The target was the transcription antitermination protein RfaH from Pseudoalteromonas.

Target sequence: MINQRQWFVVYTKANCEKKLAEQVNKLQSGCEAFLPAIEKTKQWSDRVKVVTTPLFKSYVFVYIDGNEFQQLKRFAGFVSYIKFNNAPAVISPKEIEKIKRCVLHGHIVDVLTKRLVKGAAVEIISGSLKGYQGTLVERRSQKLVAVEVEGLEQSMVLTLPIELLKPVTEG

Starting minibinder sequence: NKEKIEIFIFRLIGAVFLISIYARKILEYLEKQKDKKSPEEFEKLVKKLEKEFEEFEKRQFENALDVLNQ

Co-folded model of the target and the binder:
């Protein structure tokens, strides 16, 4: 039973993230929706259009209590609460703050636009990118992998845990 | 397409955040269960959650990759 507000994660219908977040933010003072996203302004003839790209497709973080938890189920675009081990997942405030800092500082976008000199070759050995090869940018306690994607004009830098990498050996 | 690649990279970083959060929740849960289960039951639980973690990880990366197919 939820008797104080905690952070939960709502899974939404496609492209309903912003709409659901707005509904939550209008619900009561003290509850909050957080939709981490990049917003870009695009020029249209005689208008300006704002395009919102969520960091997590179909996810909205919500700071709500037990009464609000039940109310959100009726909101347009609501599908479910994300679960861990058959119970709604609760996200710590520290994790929320980490995400907020990442999005607010825009550091990720700055990294995407830089060109890089290739270093040691590596292969990604786990996850959906398994088998992809990249070039290490930095050899420290944190490792960066530039993953070359066919047809790209620029090298891109991804920050990946070292556990996902294996050096390409010359045998 | 530069815009698709920027969105893909942004979504990939999001996937890493979710994977990290999920891993931490698994570790916290295992700590709570360690004293409540026999060694054999605990090992079985660890294997189950490792499999679920691998499936979760795959799904998050696939979701990020879907941007490139649009």
């Amino acid at each position: 039973m939820i008797n104080q507000r905690q952070w939960f994660v709502v899974y939404t219908k496609a492209n309903c993230e912003k709409k659901l977040a707005e509904q939550v933010n209008k619900l009561q003072s003290g509850c909050e929706a957080f939709l981490p996203a990049i917003e870009k302004t695009k020029q249209w003839s005689d208008r300006v259009k704002v395009v919102t790209t969520p960091l997590f497709k179909s996810y909205v973080f919500v700071y709500i209590d037990g009464n609000e938890f039940q109310q959100l189920k009726r909101f347009a675009g609501f599908v479910s609460y994300i679960k861990f081990n058959n119970a709604p997942a609760v996200i710590s405030p520290k994790e929320i703050e980490k995400i907020k800092r990442c999005v607010l500082h825009g550091h990720i976008v700055d990294v995407l636009t830089k060109r890089l000199v290739k270093g040691a070759a590596v292969e990604i050995i786990s996850g959906s990118l398994k088998g992809y090869q990249g070039t290490l940018v930095e050899r420290r306690s944190q490792k960066l992998v530039a993953v070359e994607v066919e047809g790209l004009e620029q090298s891109m830098v991804l920050t990946l845990p070292i556990e996902l990498l294996k050096p390409v050996t010359e045998g | 397409n530069k815009e698709k690649i920027e969105i893909f990279i942004f979504r990939l970083i999001g996937a890493v955040f979710l994977i990290s959060i999920y891993a931490r929740k698994i570790l916290e849960y295992l700590e709570k269960q360690k004293d409540k289960k026999s060694p054999e039951e605990f090992e079985k639980l660890v294997k189950k959650l490792e499999k679920e973690f691998e499936e979760f990880e795959k799904r998050q990366f696939e979701n990020a990759l879907d941007v490139l197919n649009q």

Nothing was measured in a laboratory; all structures and effects were computed predictions.

The first mutant carried E3R, in the binder's first helix, where Glu3 had formed a salt bridge with target Lys42. The change was computed to be unfavorable, and the starting design remained the running best. The mutant could not be placed reliably on the target. Reversing the charge probably turned an attraction to Lys42 into a repulsion.

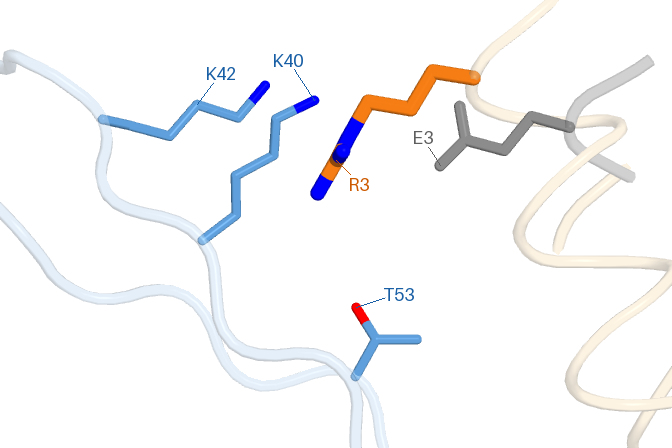
E3R is shown with target Lys40, Lys42 and Thr53, with the old side chain in gray, the new one in orange and target residues in blue. These views use one predicted model apiece and draw its polar contacts as dashes; the text follows the consensus of the predictions, so the two can differ.

Q60P replaced a glutamine in the binder's second helix that had no persistent contact with the target. It was computed to be strongly favorable and was carried forward. Pro60 rested against target Tyr59, and the binder shifted so that its Leu18 reached target Phe61 and its Ile21 reached target Ile91, although its Arg11 came near the like charge of target Lys57. Proline often disrupts helices, but here its nonpolar ring, or its effect on the backbone, may have helped the binder settle onto a hydrophobic surface.

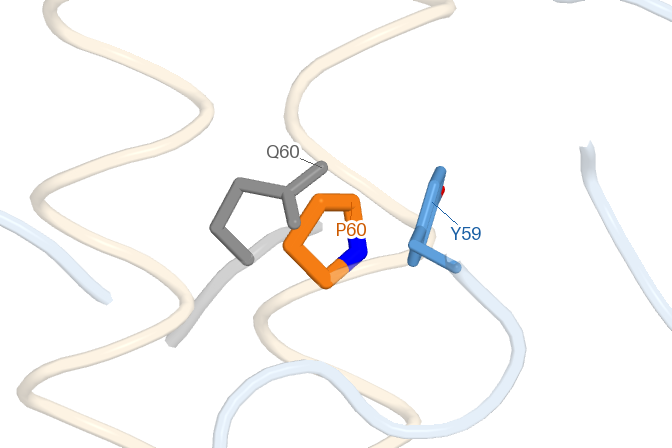
Q60P is shown beside target Tyr59.

The next mutant combined I9Q, L45F and L65I. In the running best, binder Ile9 had no consistent partner, while Leu45 and Leu65 on the second helix only grazed target Asn85 and Ser128, respectively. The combination was computed to be highly unfavorable and was discarded. No dependable complex emerged, and such sparse earlier contacts did not explain the loss. The binder's own packing may have suffered, but no single change could be blamed.

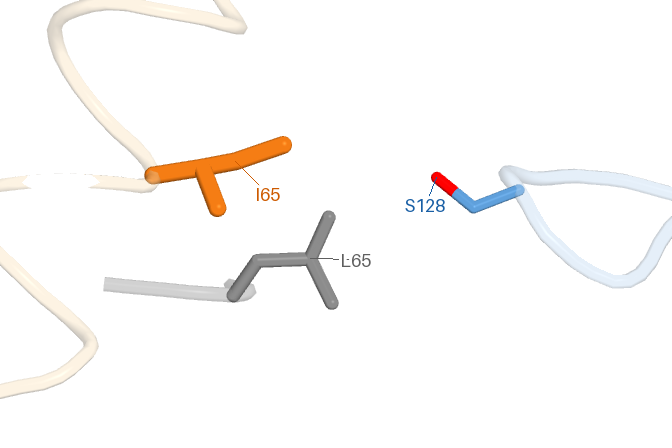
L65I is shown near target Ser128, with the mutant superimposed on the earlier design's pose.

R11Q altered a first-helix arginine that had hydrogen-bonded to the backbone of target Pro54 and lain against target Lys57. Computed to be favorable, this mutant became the running best. Gln11 kept both interactions and also touched target Thr53, while binder Asn63 gained a hydrogen bond to target Tyr11. The neutral amide likely preserved a hydrogen-bond donor while relieving repulsion from the lysine.

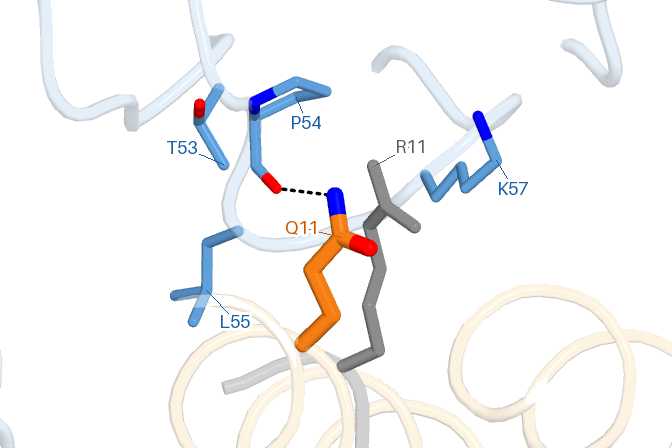
R11Q is shown among target Thr53, Pro54, Leu55 and Lys57.

In I13S, serine replaced a first-helix isoleucine that had leaned on target Ile108. The effect was computed to be unfavorable, so Ile13 stayed. Serine still reached Ile108, but the binder moved, and its Phe10 lost contact with target Ala37 and Pro54. A small polar side chain may have offered too little nonpolar bulk to keep this stretch of helix seated.

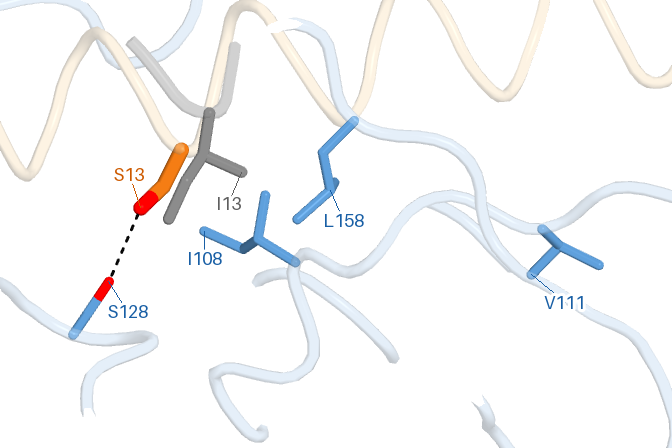
I13S is shown with target Ile108, Val111, Ser128 and Leu158.

V16L lengthened a first-helix side chain that had touched target Leu160. The change was computed to be essentially neutral and was not adopted. Leu16 met the same target residue, suggesting that the site had room for an extra carbon but gained nothing from it.

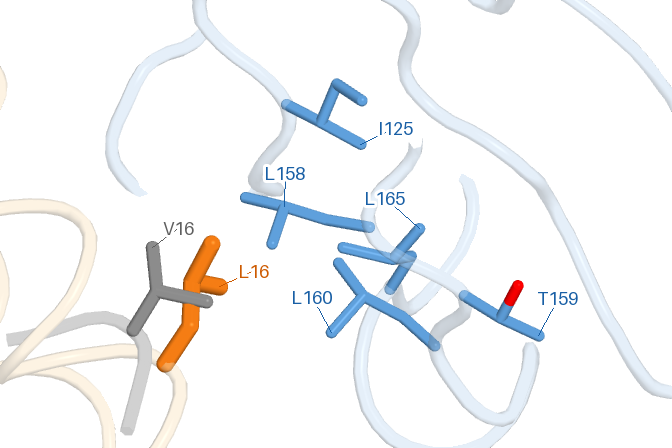
V16L is shown near target Ile125, Leu158, Leu160 and Leu165.

F10Q changed the first-helix phenylalanine that had nestled among target Ala37, Ile38, Thr53, Pro54 and Leu55. This was computed to be strongly unfavorable, leaving the running best in place. Gln10 retained only Ile38, and as the binder shifted, its Ile7 left target Thr53 and its Leu18 left target Phe61. A flexible polar amide apparently could not fill the largely nonpolar site as the aromatic ring had.

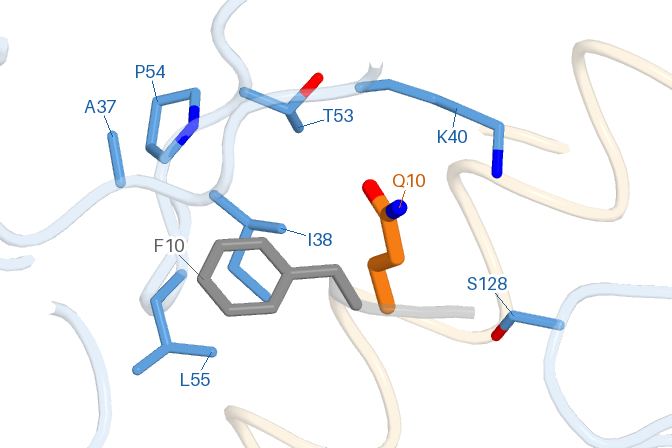
F10Q is shown among target Ala37, Ile38, Thr53, Pro54 and Leu55.

Near the start of the first helix, I5L exchanged an isoleucine that had no lasting contact with the target. It was computed to make little difference, and Ile5 was retained. Leu5 also lacked a regular partner, although a shift brought binder Leu12 against target Leu160. A conservative swap outside the main interface presumably had little to alter.

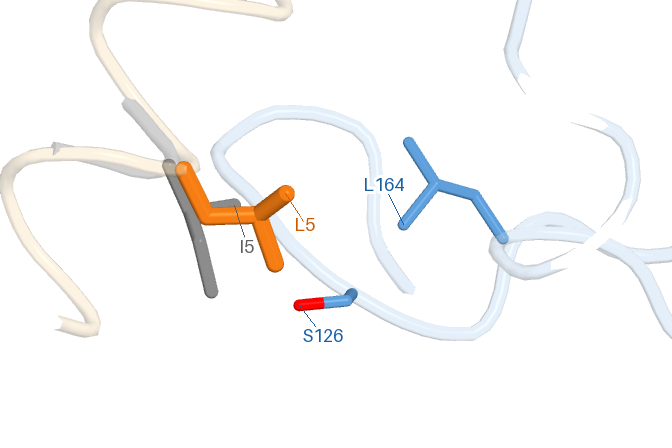
I5L is shown near target Ser126 and Leu164, with the old binder superimposed on the new pose.

With F10R, arginine took the place of the binder ring that had contacted target Ala37, Ile38 and Thr53 through Leu55. The mutant was computed to be highly unfavorable and was set aside. Arg10 touched only Ile38, and the displaced binder lost the contacts of its Ile7 with target Thr53 and its Leu18 with target Phe61. The close resemblance to F10Q suggested that removal of the hydrophobic ring was the shared cause, and that a long charged side chain was no substitute.

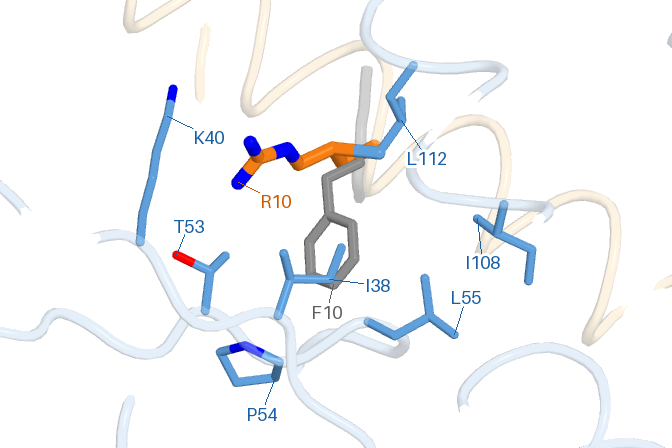
F10R is shown with target Ile38, Lys40, Thr53, Pro54 and Leu55.

Farther along the first helix, I21K replaced an isoleucine that had sat against target Ile91 and Glu95. A large unfavorable effect was computed, and Ile21 was kept. The prediction gave no trustworthy arrangement of the complex. Although lysine might in principle have paired with Glu95, losing branched nonpolar packing and bringing a charge next to Ile91 probably cost more.

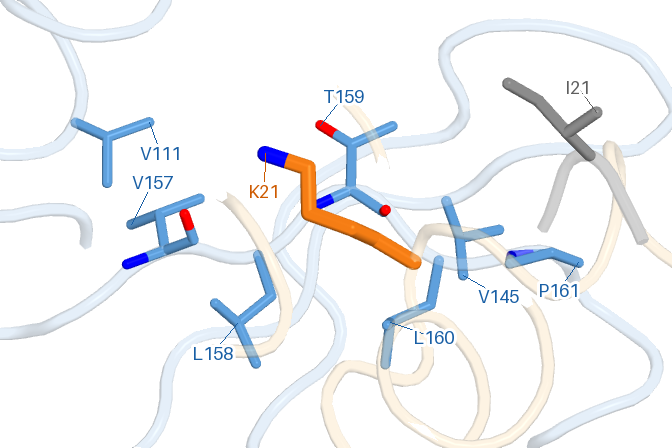
I21K is shown with the mutant overlaid on the earlier design's pose, and the target residues drawn include Val111, Val145, Leu158 and Leu160.

E3D, L18W and E57N were introduced together. Binder Glu3 had paired with target Lys42, binder Leu18 had fitted against target Phe56, Tyr59 and Phe61, and binder Glu57 had made no sustained contact. The set was computed to be strongly unfavorable, and none of it was carried forward. The binder's placement was too uncertain to assign new contacts. Tryptophan may have crowded the aromatic cluster, or the shorter aspartate may have reached Lys42 poorly, but the individual effects could not be separated.

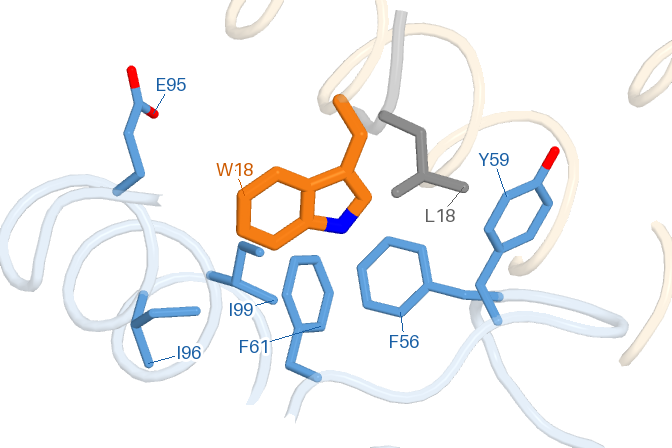
L18W is shown near target Phe56, Tyr59 and Phe61, with the mutant overlaid on the earlier design's pose.

Another mutant brought together F17W, E57K and R59Q. Binder Phe17 had contacted target Phe56 and Cys102; on the binder's second helix, Glu57 had no regular partner and Arg59 had lain against target Tyr11. Together the changes were computed to be favorable, giving a new running best. In a shifted pose, Trp17 kept the old contacts and extended to target Leu55, Lys98 and Ile99. Gln59 stayed against Tyr11 and added a hydrogen bond to it, while binder Lys57 found no consistent partner. The broader ring or the new hydrogen bond could have helped, but none of the changes was tested alone.

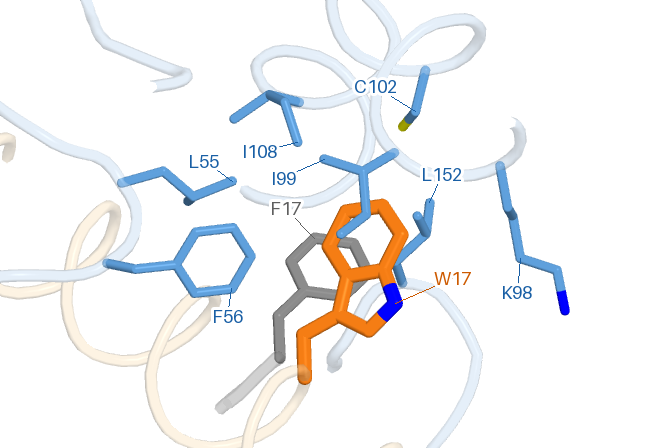
F17W is shown among target Leu55, Phe56, Lys98, Ile99 and Cys102.

I13Y put an aromatic ring in place of binder Ile13, which by then was touching target Leu112. Its computed effect was negligible, and the running best stood. Tyr13 met target Ile108 instead, and the accompanying shift separated binder Lys25 from target Ala89. Taken with I13S, this suggested that the position needed some hydrophobic bulk but accepted different shapes.

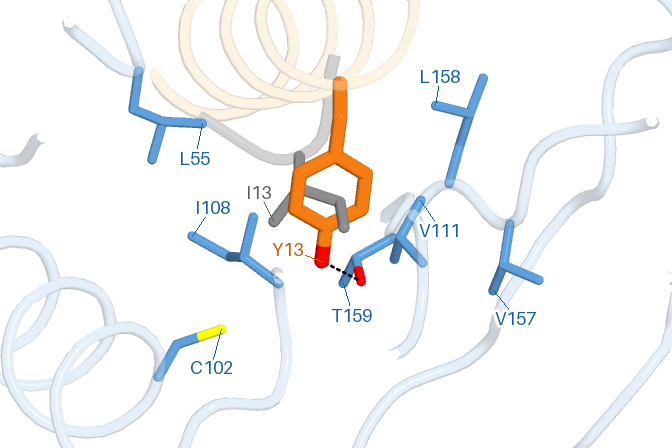
I13Y is shown with target Leu55, Cys102, Ile108, Val111 and Leu158.

W17I replaced the binder tryptophan that had spanned target Leu55, Phe56, Lys98, Ile99 and Cys102. The change was computed to be roughly neutral, so Trp17 remained. Ile17 kept only Phe56 and Ile99, but the binder repositioned, bringing its Ile13 to target Ile108, its Ile21 to target Ile99 and its Glu28 near the like charge of target Glu95. New packing by neighboring residues may have compensated for the smaller side chain, and the tryptophan ring itself appeared dispensable.

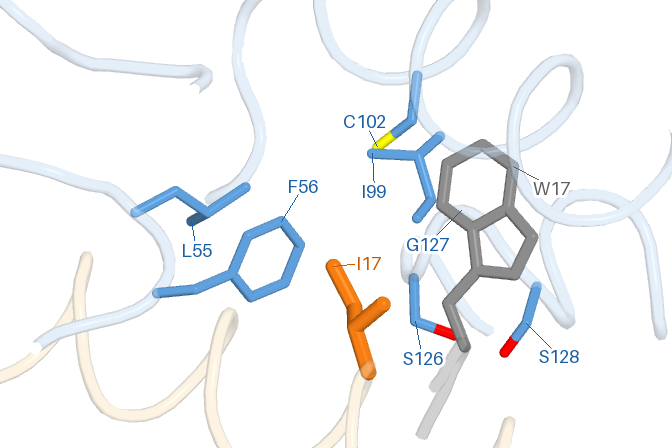
W17I is shown beside target Leu55, Phe56, Ile99 and Cys102.

I5W placed a large aromatic residue where binder Ile5 had lacked a stable target contact. It was computed to have no appreciable effect and was not retained. The pose shifted, and Trp5 lay against target Leu164, Leu165 and Lys166. These added contacts brought no predicted gain in binding, perhaps because they were peripheral.

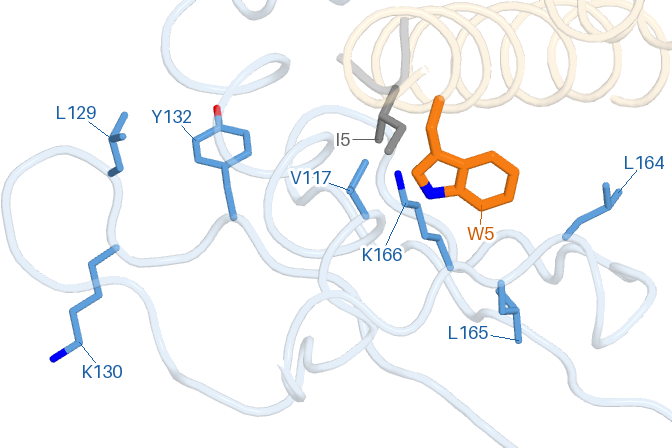
I5W is shown with target residues including Tyr132, Leu164, Leu165 and Lys166.

I5E introduced a negative charge at the same binder position, where isoleucine had not consistently engaged the target. The outcome was computed to be about neutral, and the running best was unchanged. Despite a shift in pose, Glu5 formed no persistent contact. Tolerance of leucine, tryptophan and glutamate alike suggested an exposed position with little influence on the interface.

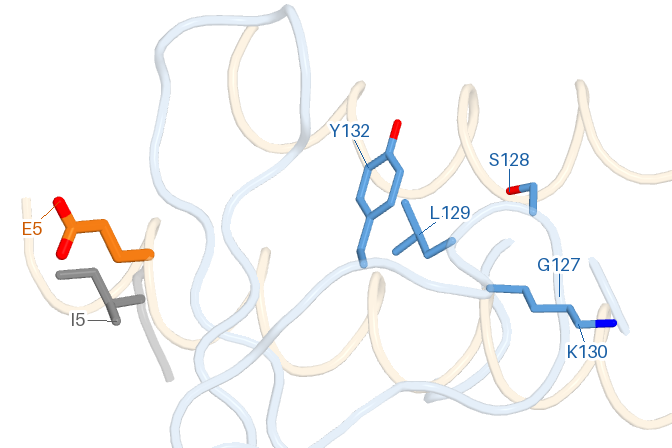
I5E is shown near target Gly127, Ser128, Leu129, Lys130 and Tyr132.

The best design overall carried R11Q, F17W, E57K, R59Q and Q60P. It was computed to be far more favorable than the starting design, and its interface was predicted with confidence.

Final sequence: NKEKIEIFIFQLIGAVWLISIYARKILEYLEKQKDKKSPEEFEKLVKKLEKEFEEFKKQPFENALDVLNQ

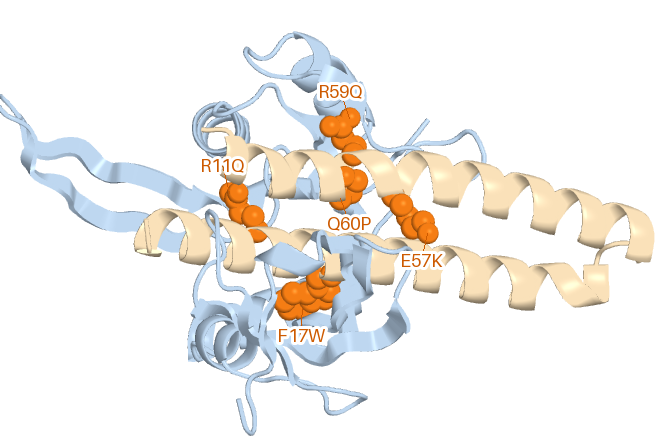
The whole final complex is shown with the target in pale blue, the binder in pale orange and the side chains that differ from the start as orange spheres.

Overall, the predictions favored a binder whose first helix laid a hydrophobic face along RfaH. The preferred side chains were phenylalanine at position 10 for the site around target Ile38 and Leu55, a sizable hydrophobic residue at 13, tryptophan or isoleucine at 17 against target Phe56 and Ile99, and isoleucine at 21 against target Ile91. Leucine at 18 met target Phe56 and Tyr59, though it was only tested in combination. Among polar residues, the predictions favored glutamate at 3 opposite target Lys42 and a neutral hydrogen-bond donor at 11 beside target Lys57. Binder Tyr22, Lys25, Ile26 and Tyr29 gathered around target Phe84 but were never varied.

On the second helix, the predictions strongly favored proline at 60 against target Tyr59, and binder Gln59 and Asn63 supplied modelled hydrogen bonds to target Tyr11. Binder position 5 was permissive, and position 16 accepted valine or leucine. The predictions argued against polar or charged replacements for binder Phe10, Ile13 and Ile21, against positive charges facing target Lys42 or Lys57, and, more tentatively, against added bulk at binder position 18.